The target is a phage tail assembly protein, or possibly one domain of it: MTTNTEKKIPTWLTLTDEGVTITLRYPTELNHVKTDKVVMRAPTVRDVRAAGAVSGGDAEKRELQLFSSLTEIPPGDLEGLKVVDYSRVQDGYFRMVEESEL

The starting design is an 84-residue minibinder: SEEEKELIELLQDYLIRRFEEMGVFVKFDRAQKFQKYVRENELDLTLDEFAEVMKEFMELTEEMYNIILRMADKFVKRERARRQ

The two are predicted to dock like this:
Amino acid sequence: MTTNTEKKIPTWLTLTDEGVTITLRYPTELNHVKTDKVVMRAPTVRDVRAAGAVSGGDAEKRELQLFSSLTEIPPGDLEGLKVVDYSRVQDGYFRMVEESEL
Amino acid sequence: SEEEKELIELLQDYLIRRFEEMGVFVKFDRAQKFQKYVRENELDLTLDEFAEVMKEFMELTEEMYNIILRMADKFVKRERARRQ
């Protein structure tokens, strides 16, 4: 059951039928193109399980693999995002999955 | 209080499970470390104090803190209702 906090969506986040679109503060080269928006699809249970199985026990690597899978952006390119923009991707993901019942 | 201490333990278990299910691996990891921190230091916190310490320990943005607080509040209300 959702509350009033759902209604306060940041200007850099757009909810779509298939996931979210995140607007970057600092346009960045992603997939060889200077890009100001990242499109992230909603994860399936399979997506979460596959990323969770990444060896090493490193939560940051698992997250990066999951985000790479959902955005179709290589992990190395995602590591090239400014800190504020990577934080937007993290927050966009969290809002997407908290608002849907997994 | 003893009631609040028990509620905090149940809440931490709940958040850890939810974060794992949601695939928020970094928050899941931090929540587990936070639970260990609370246990090892035998912190005696009210629910309000717990929320403040959680925000700082887990390095939550205001947006994420508010969402997690809402999750926590719903859980605590349900748990209190169940006990009555």

The site is largely helical, with one patch running from target Val48 to Leu66 and another from Ser87 to Glu98, beside loop residues near the target's N-terminus. Binder helix 2 lies against the first patch, while helices 1 and 4 flank the second. All structures and binding effects here are model predictions, and experiments might show something different.

## Candidate 1: M22L

Problem: What does M22L, in binder helix 1, do to the starting design?

Solution: It is predicted to strengthen binding and becomes the current lead. Met22 touches target Phe94, Val97 and Glu98. Leucine keeps only Val97 of these, along with a backbone hydrogen bond to target Tyr93. The contacts do not explain the gain, though leucine's lower flexibility may help.

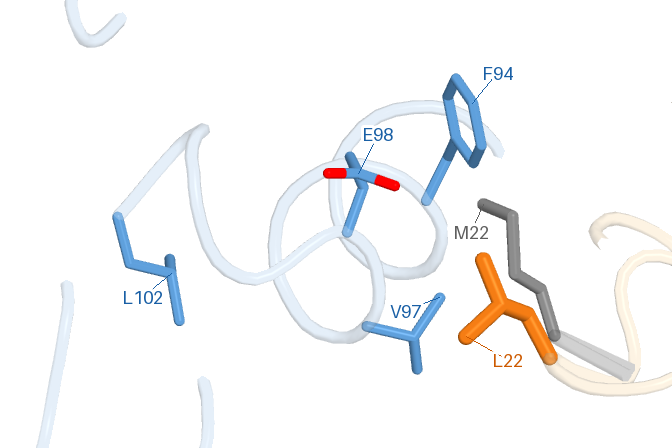
M22L beside target Phe94, Val97 and Glu98, with the old side chain gray, the new one orange and the target blue. The close-ups each come from a single predicted structure, whose polar contacts are dashed; the text follows the consensus of the predictions, so the two can differ.

## Candidate 2: E20K

Problem: How does E20K, a charge reversal in helix 1, compare with the current lead?

Solution: The change is predicted to diminish binding and is dropped. Glu20 only grazes target Val48, and lysine finds no lasting partner. Binder Glu63 even gains a salt bridge to target Arg95, so the contacts leave the decline unexplained.

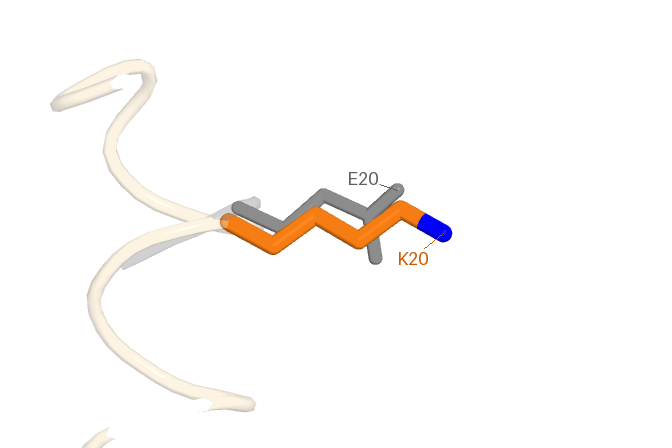
E20K, with no target residue near enough to draw.

## Candidate 3: M64A

Problem: What follows when M64A shortens a side chain in helix 4?

Solution: It is predicted to boost binding greatly and becomes the current lead. Methionine lies against target Asp91 and Phe94, whereas alanine touches only Phe94. Binder Thr61 and Glu63 now pack against Asp91, suggesting that removing bulk lets this part of the binder settle closer.

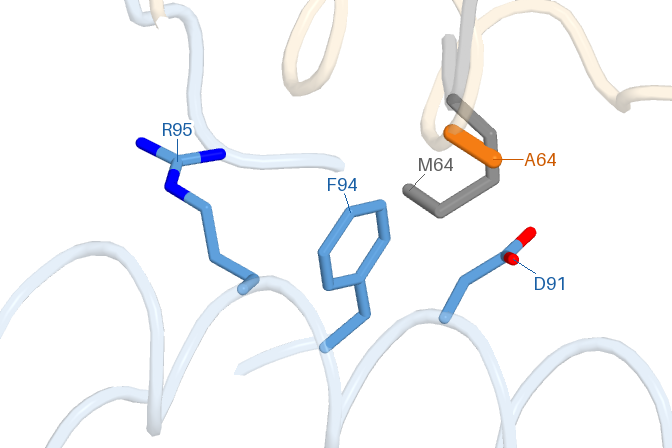
M64A with target Asp91, Phe94 and Arg95.

## Candidate 4: K74L

Problem: What is the effect of K74L, which removes a charge farther along helix 4?

Solution: Predicted binding weakens sharply, and Lys74 stays. The lysine merely brushes target Leu102, and leucine makes no stable contact. The binder shifts, however, and its Glu63 loses both target Pro10 and a salt bridge to target Arg95. Why so peripheral a change moves it is unclear.

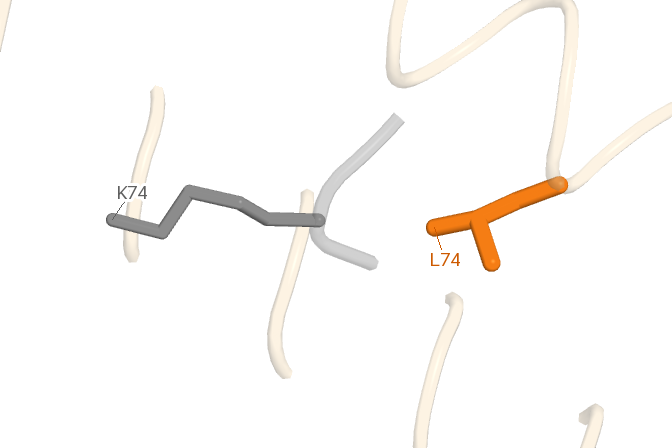
K74L, with the old binder overlaid on the new pose and no target residue close enough to show.

## Candidate 5: I67E

Problem: How does I67E, which puts an acid in helix 4, fare?

Solution: It is predicted to diminish binding severely and is set aside. Ile67 rests against target Phe94, Arg95 and Glu98, but with glutamate no reliable binding arrangement emerges. Burying a charge against an aromatic ring, near another acid, is probably costly.

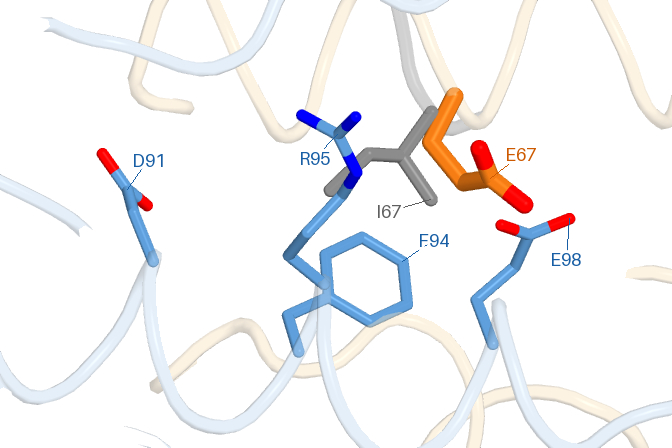
I67E overlaid on the earlier pose, with target Asp91, Phe94, Arg95 and Glu98.

## Candidate 6: A64V

Problem: What happens when A64V adds two methyl groups in helix 4?

Solution: The change is predicted to weaken binding, so alanine remains. Valine reaches target Asp91 as well as Phe94, but binder Glu63 loses Asp91 and binder Met71 loses Phe94. Even modest bulk seems to hold the neighbors off the surface.

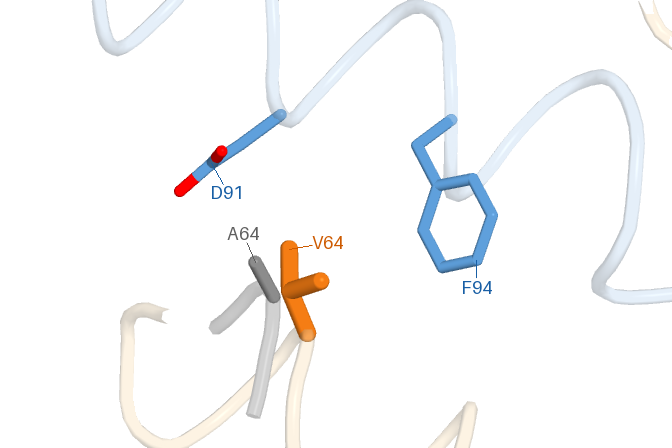
A64V with target Asp91 and Phe94.

## Candidate 7: A64E

Problem: And what of A64E, an acid at the same position?

Solution: Predicted binding falls steeply, and the current lead stands. Glutamate keeps alanine's contact with target Phe94 but presses a negative charge against target Asp91. Binder Arg70 also loses its hydrogen bond to the backbone of target Glu6. Repulsion likely compounds the crowding.

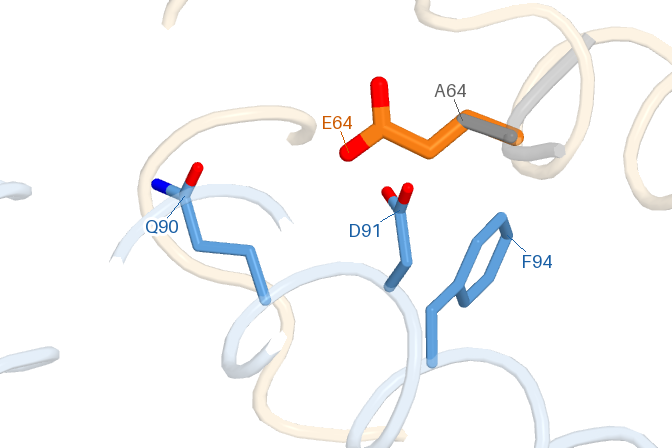
A64E with target Gln90, Asp91 and Phe94.

## Candidate 8: A51Y

Problem: What does A51Y do by adding a ring to binder helix 3?

Solution: Predicted binding is about the same, and the change is not kept. Binder Ala51 skims target Met1, while tyrosine forms no persistent contact. Binder Leu47 and Ala72 also lose Met1, hinting that this terminal residue contributes little.

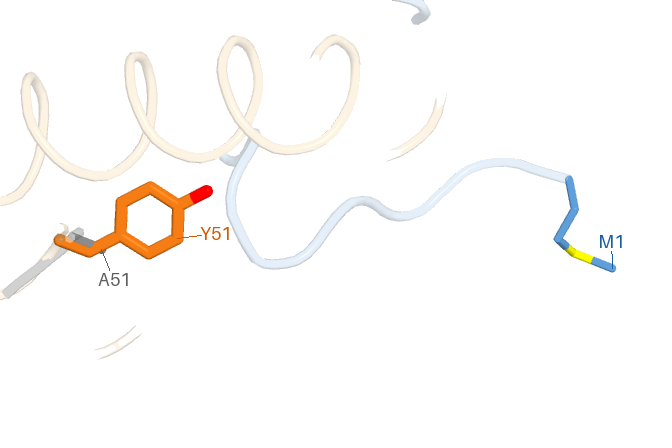
A51Y with target Met1.

## Candidate 9: R70H

Problem: How does the current lead respond to R70H in helix 4?

Solution: The change is predicted to leave binding essentially unaltered, and arginine stays. Arg70 hydrogen-bonds to the backbone of target Glu6 and touches Lys7, but lies near the like-charged target Arg95. Histidine only grazes target Ser100. Lost contacts and relieved repulsion may roughly cancel.

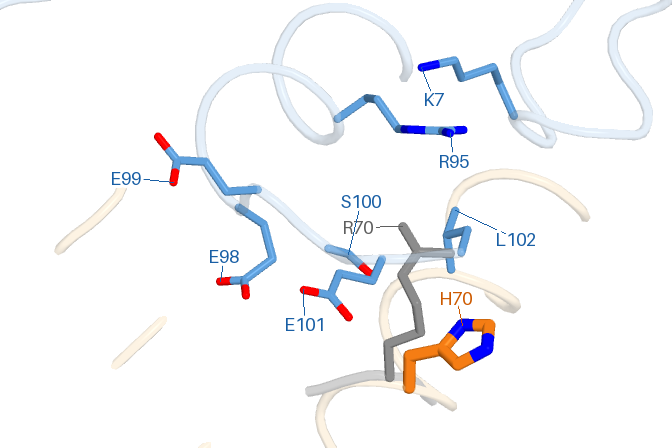
R70H with nearby target residues including Lys7, Arg95 and Ser100.

## Candidate 10: V26A and A72P

Problem: What comes of pairing V26A in helix 2 with A72P in helix 4?

Solution: Together they are predicted to weaken binding greatly, and neither is kept. Val26 normally covers target Ala59, Glu60 and Glu63, and Ala72 touches target Met1. The candidate cannot be placed with confidence. Alanine offers less packing surface and proline tends to disrupt helices, so either could be responsible.

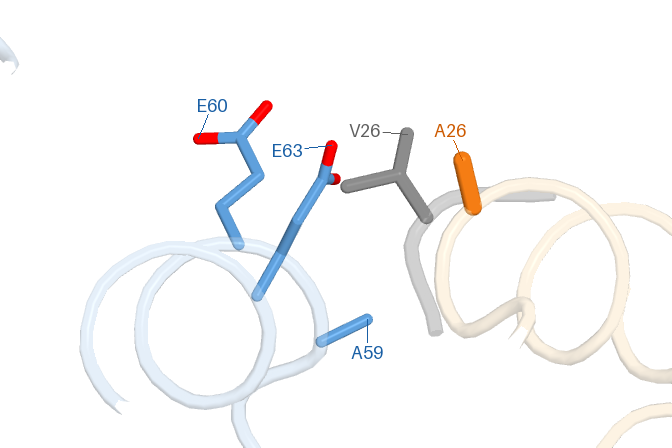
V26A with target Ala59, Glu60 and Glu63.

## Candidate 11: I68R

Problem: What does I68R, a long basic side chain in helix 4, bring?

Solution: It brings a large predicted loss of binding and is discarded. Ile68 sits against target Phe94, and with arginine the binder's placement becomes uncertain. This spot appears to suit a compact hydrophobic group better than a long charged one.

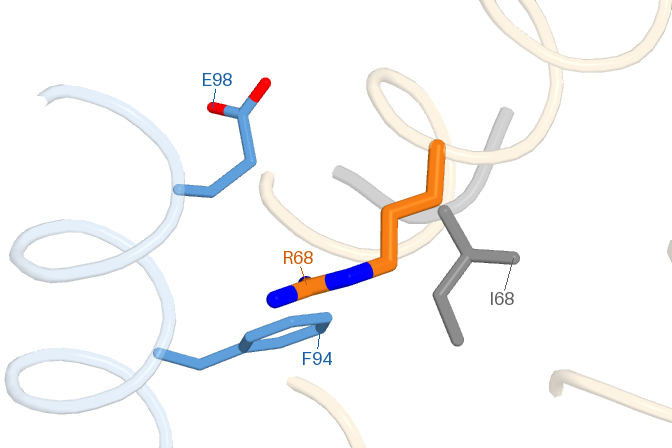
I68R overlaid on the earlier pose, with target Phe94 and Glu98.

## Candidate 12: A64R and L69Q

Problem: How do A64R and L69Q, both in helix 4, perform together?

Solution: The pair is predicted to diminish binding markedly and is dropped. Unlike alanine, Arg64 hydrogen-bonds to target Ser87 and Gln90 and forms a salt bridge with Asp91, but it leaves Phe94. Binder Thr61 loses its hydrogen bond to Asp91, and Gln69 gives up leucine's faint contacts with the target's N-terminus. Crowding at position 64 would fit earlier results, though L69Q may contribute.

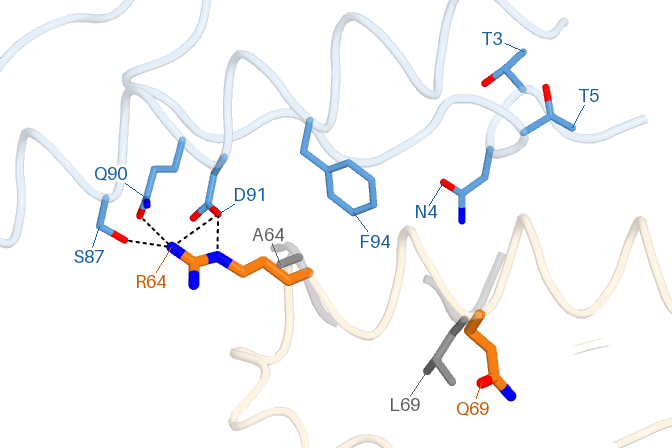
A64R and L69Q, with target residues including Thr3, Ser87, Gln90, Asp91 and Phe94.

## Candidate 13: F25M and K27R

Problem: What results from F25M and K27R in helix 2?

Solution: Binding is predicted to weaken substantially, so both are rejected. Phe25 spans target Val48, Ala51, Gly52, Ala59, Arg62 and Leu66, of which methionine retains Ala51, Arg62 and Leu66. Arg27 trades lysine's contact with target Phe94 for a salt bridge to Asp91. Both give up packing, and their shares cannot be separated.

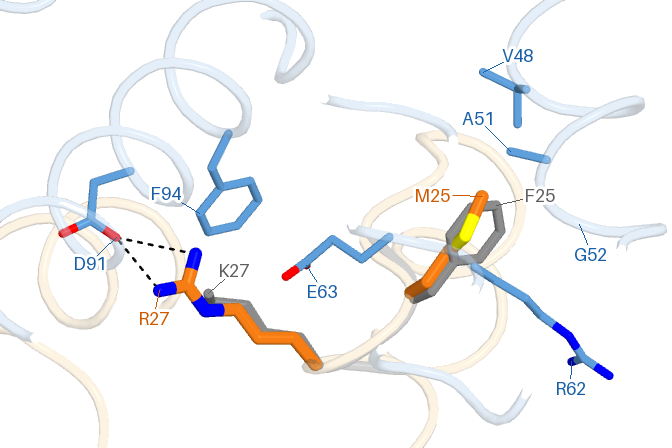
F25M and K27R, with target residues including Val48, Ala51, Arg62, Asp91 and Phe94.

## Candidate 14: Y14W and A64K

Problem: What happens with Y14W in helix 1 and A64K in helix 4?

Solution: The combination is predicted to diminish binding heavily, leaving the current lead in place. No dependable model of the complex results. Tyr14 has no regular target partner, whereas Ala64 touches target Phe94. Lysine's bulk is thus the likelier cause, although tryptophan could disturb the binder itself.

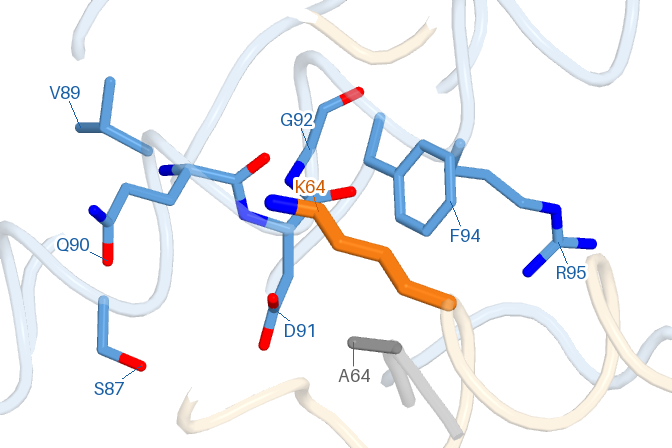
A64K overlaid on the earlier pose, with target residues including Gln90, Asp91 and Phe94.

## Candidate 15: E21Q and K27R

Problem: How does K27R in helix 2 fare alongside E21Q in helix 1?

Solution: This pair is predicted to weaken binding and is not carried forward. Gln21 skims target Val48, just as glutamate does. Arg27 keeps lysine's contact with target Phe94 and adds a salt bridge to Asp91. The contacts do not account for the loss, and neither change is tested alone.

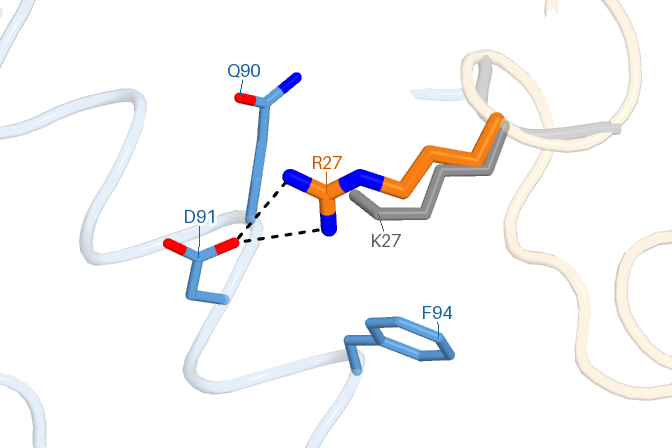
K27R with target Gln90, Asp91 and Phe94.

## Candidate 16: E20R and F25D

Problem: What is the effect of E20R in helix 1 with F25D in helix 2?

Solution: Predicted binding drops drastically, and both are discarded. The binder no longer has a well-defined position on the target. Glu20 hardly reaches target Val48, while Phe25 covers a broad, mostly nonpolar patch that should suit aspartate poorly. Still, the earlier E20K result suggests that arginine may share the blame.

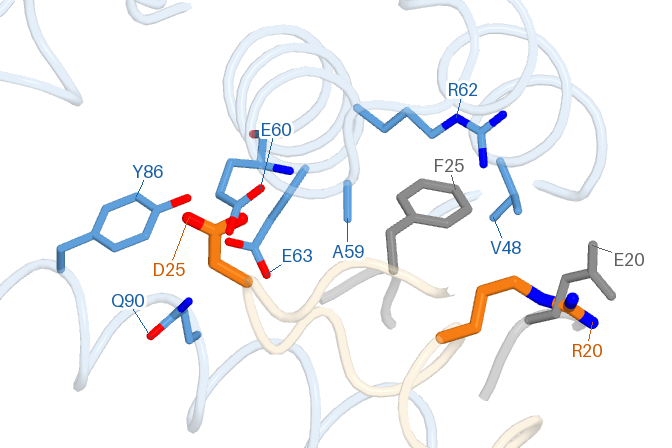
F25D and E20R overlaid on the earlier pose, with target residues including Val48, Ala59 and Arg62.

## Candidate 17: N66L

Problem: What does N66L, a polar-to-hydrophobic swap in helix 4, do?

Solution: Predicted binding barely moves, and asparagine is retained. Asn66 brushes target Asn4, and leucine has no consistent partner. Binder Leu47 and Ala72 again lose target Met1 without apparent cost.

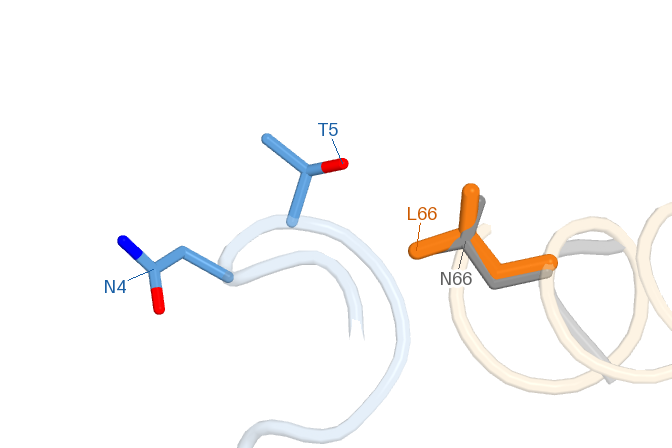
N66L with target Asn4 and Thr5.

## Candidate 18: V24L and D73E

Problem: What follows from V24L, in the loop after helix 1, and D73E in helix 4?

Solution: Together they are predicted to boost binding, giving a new current lead. Val24 touches target Phe94, and leucine reaches Tyr93 as well. Asp73 only grazes target Met1, whereas glutamate rests against Thr3. Binder Ile67 also gains target Glu99. Extra reach may help at both positions, but neither change can be credited alone.

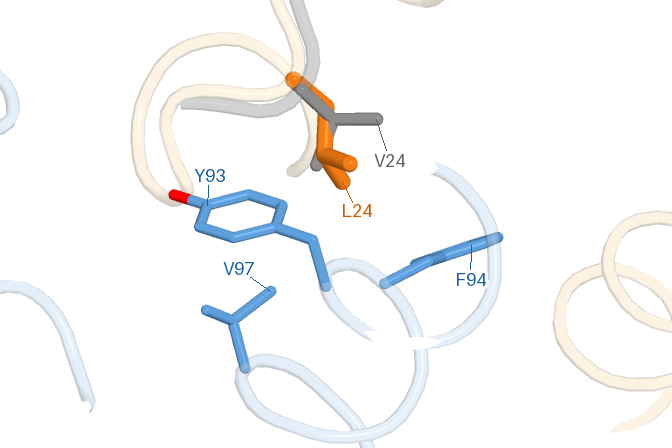
V24L with target Tyr93, Phe94 and Val97.

## The resulting design

The best design overall carries M22L, M64A, V24L and D73E: SEEEKELIELLQDYLIRRFEELGLFVKFDRAQKFQKYVRENELDLTLDEFAEVMKEFMELTEEAYNIILRMAEKFVKRERARRQ

Its interface is modelled with confidence, and it is predicted to bind far more strongly than the starting design.

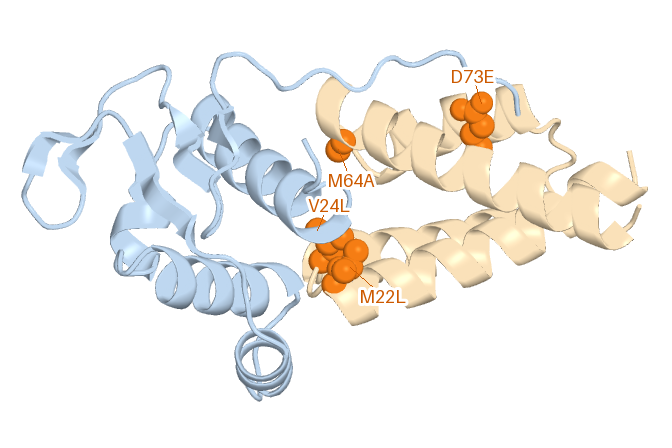
The whole final complex, with the target pale blue, the binder pale orange and the side chains that differ from the start as orange spheres.

## What this target wants

The predictions favor a hydrophobic surround for target Phe94, supplied by binder Phe19, Leu24, Ala64, Ile67, Ile68 and Met71, with Leu22 against the neighboring target Val97. Position 64 does best small: every larger residue tried, alone or in a pair, is predicted to bind less well than alanine. Charges at 67 and 68 are strongly disfavored.

On the other patch, the predictions favor keeping the broad ring of binder Phe25 and the branched Val26, though that evidence comes from paired changes. Polar contacts border this packing, with binder Arg18 meeting target Glu98, binder Thr61 meeting target Asp91, and binder Glu63 meeting target Arg95. Binder Glu20 and Lys74 are also worth keeping, for reasons their own contacts do not reveal.

The changes tried at binder positions 51, 66 and 70 matter little. Above all, the predictions argue against bulk at position 64 and against trading close packing for new charges, since no candidate that adds a salt bridge to target Asp91 improves on the current lead.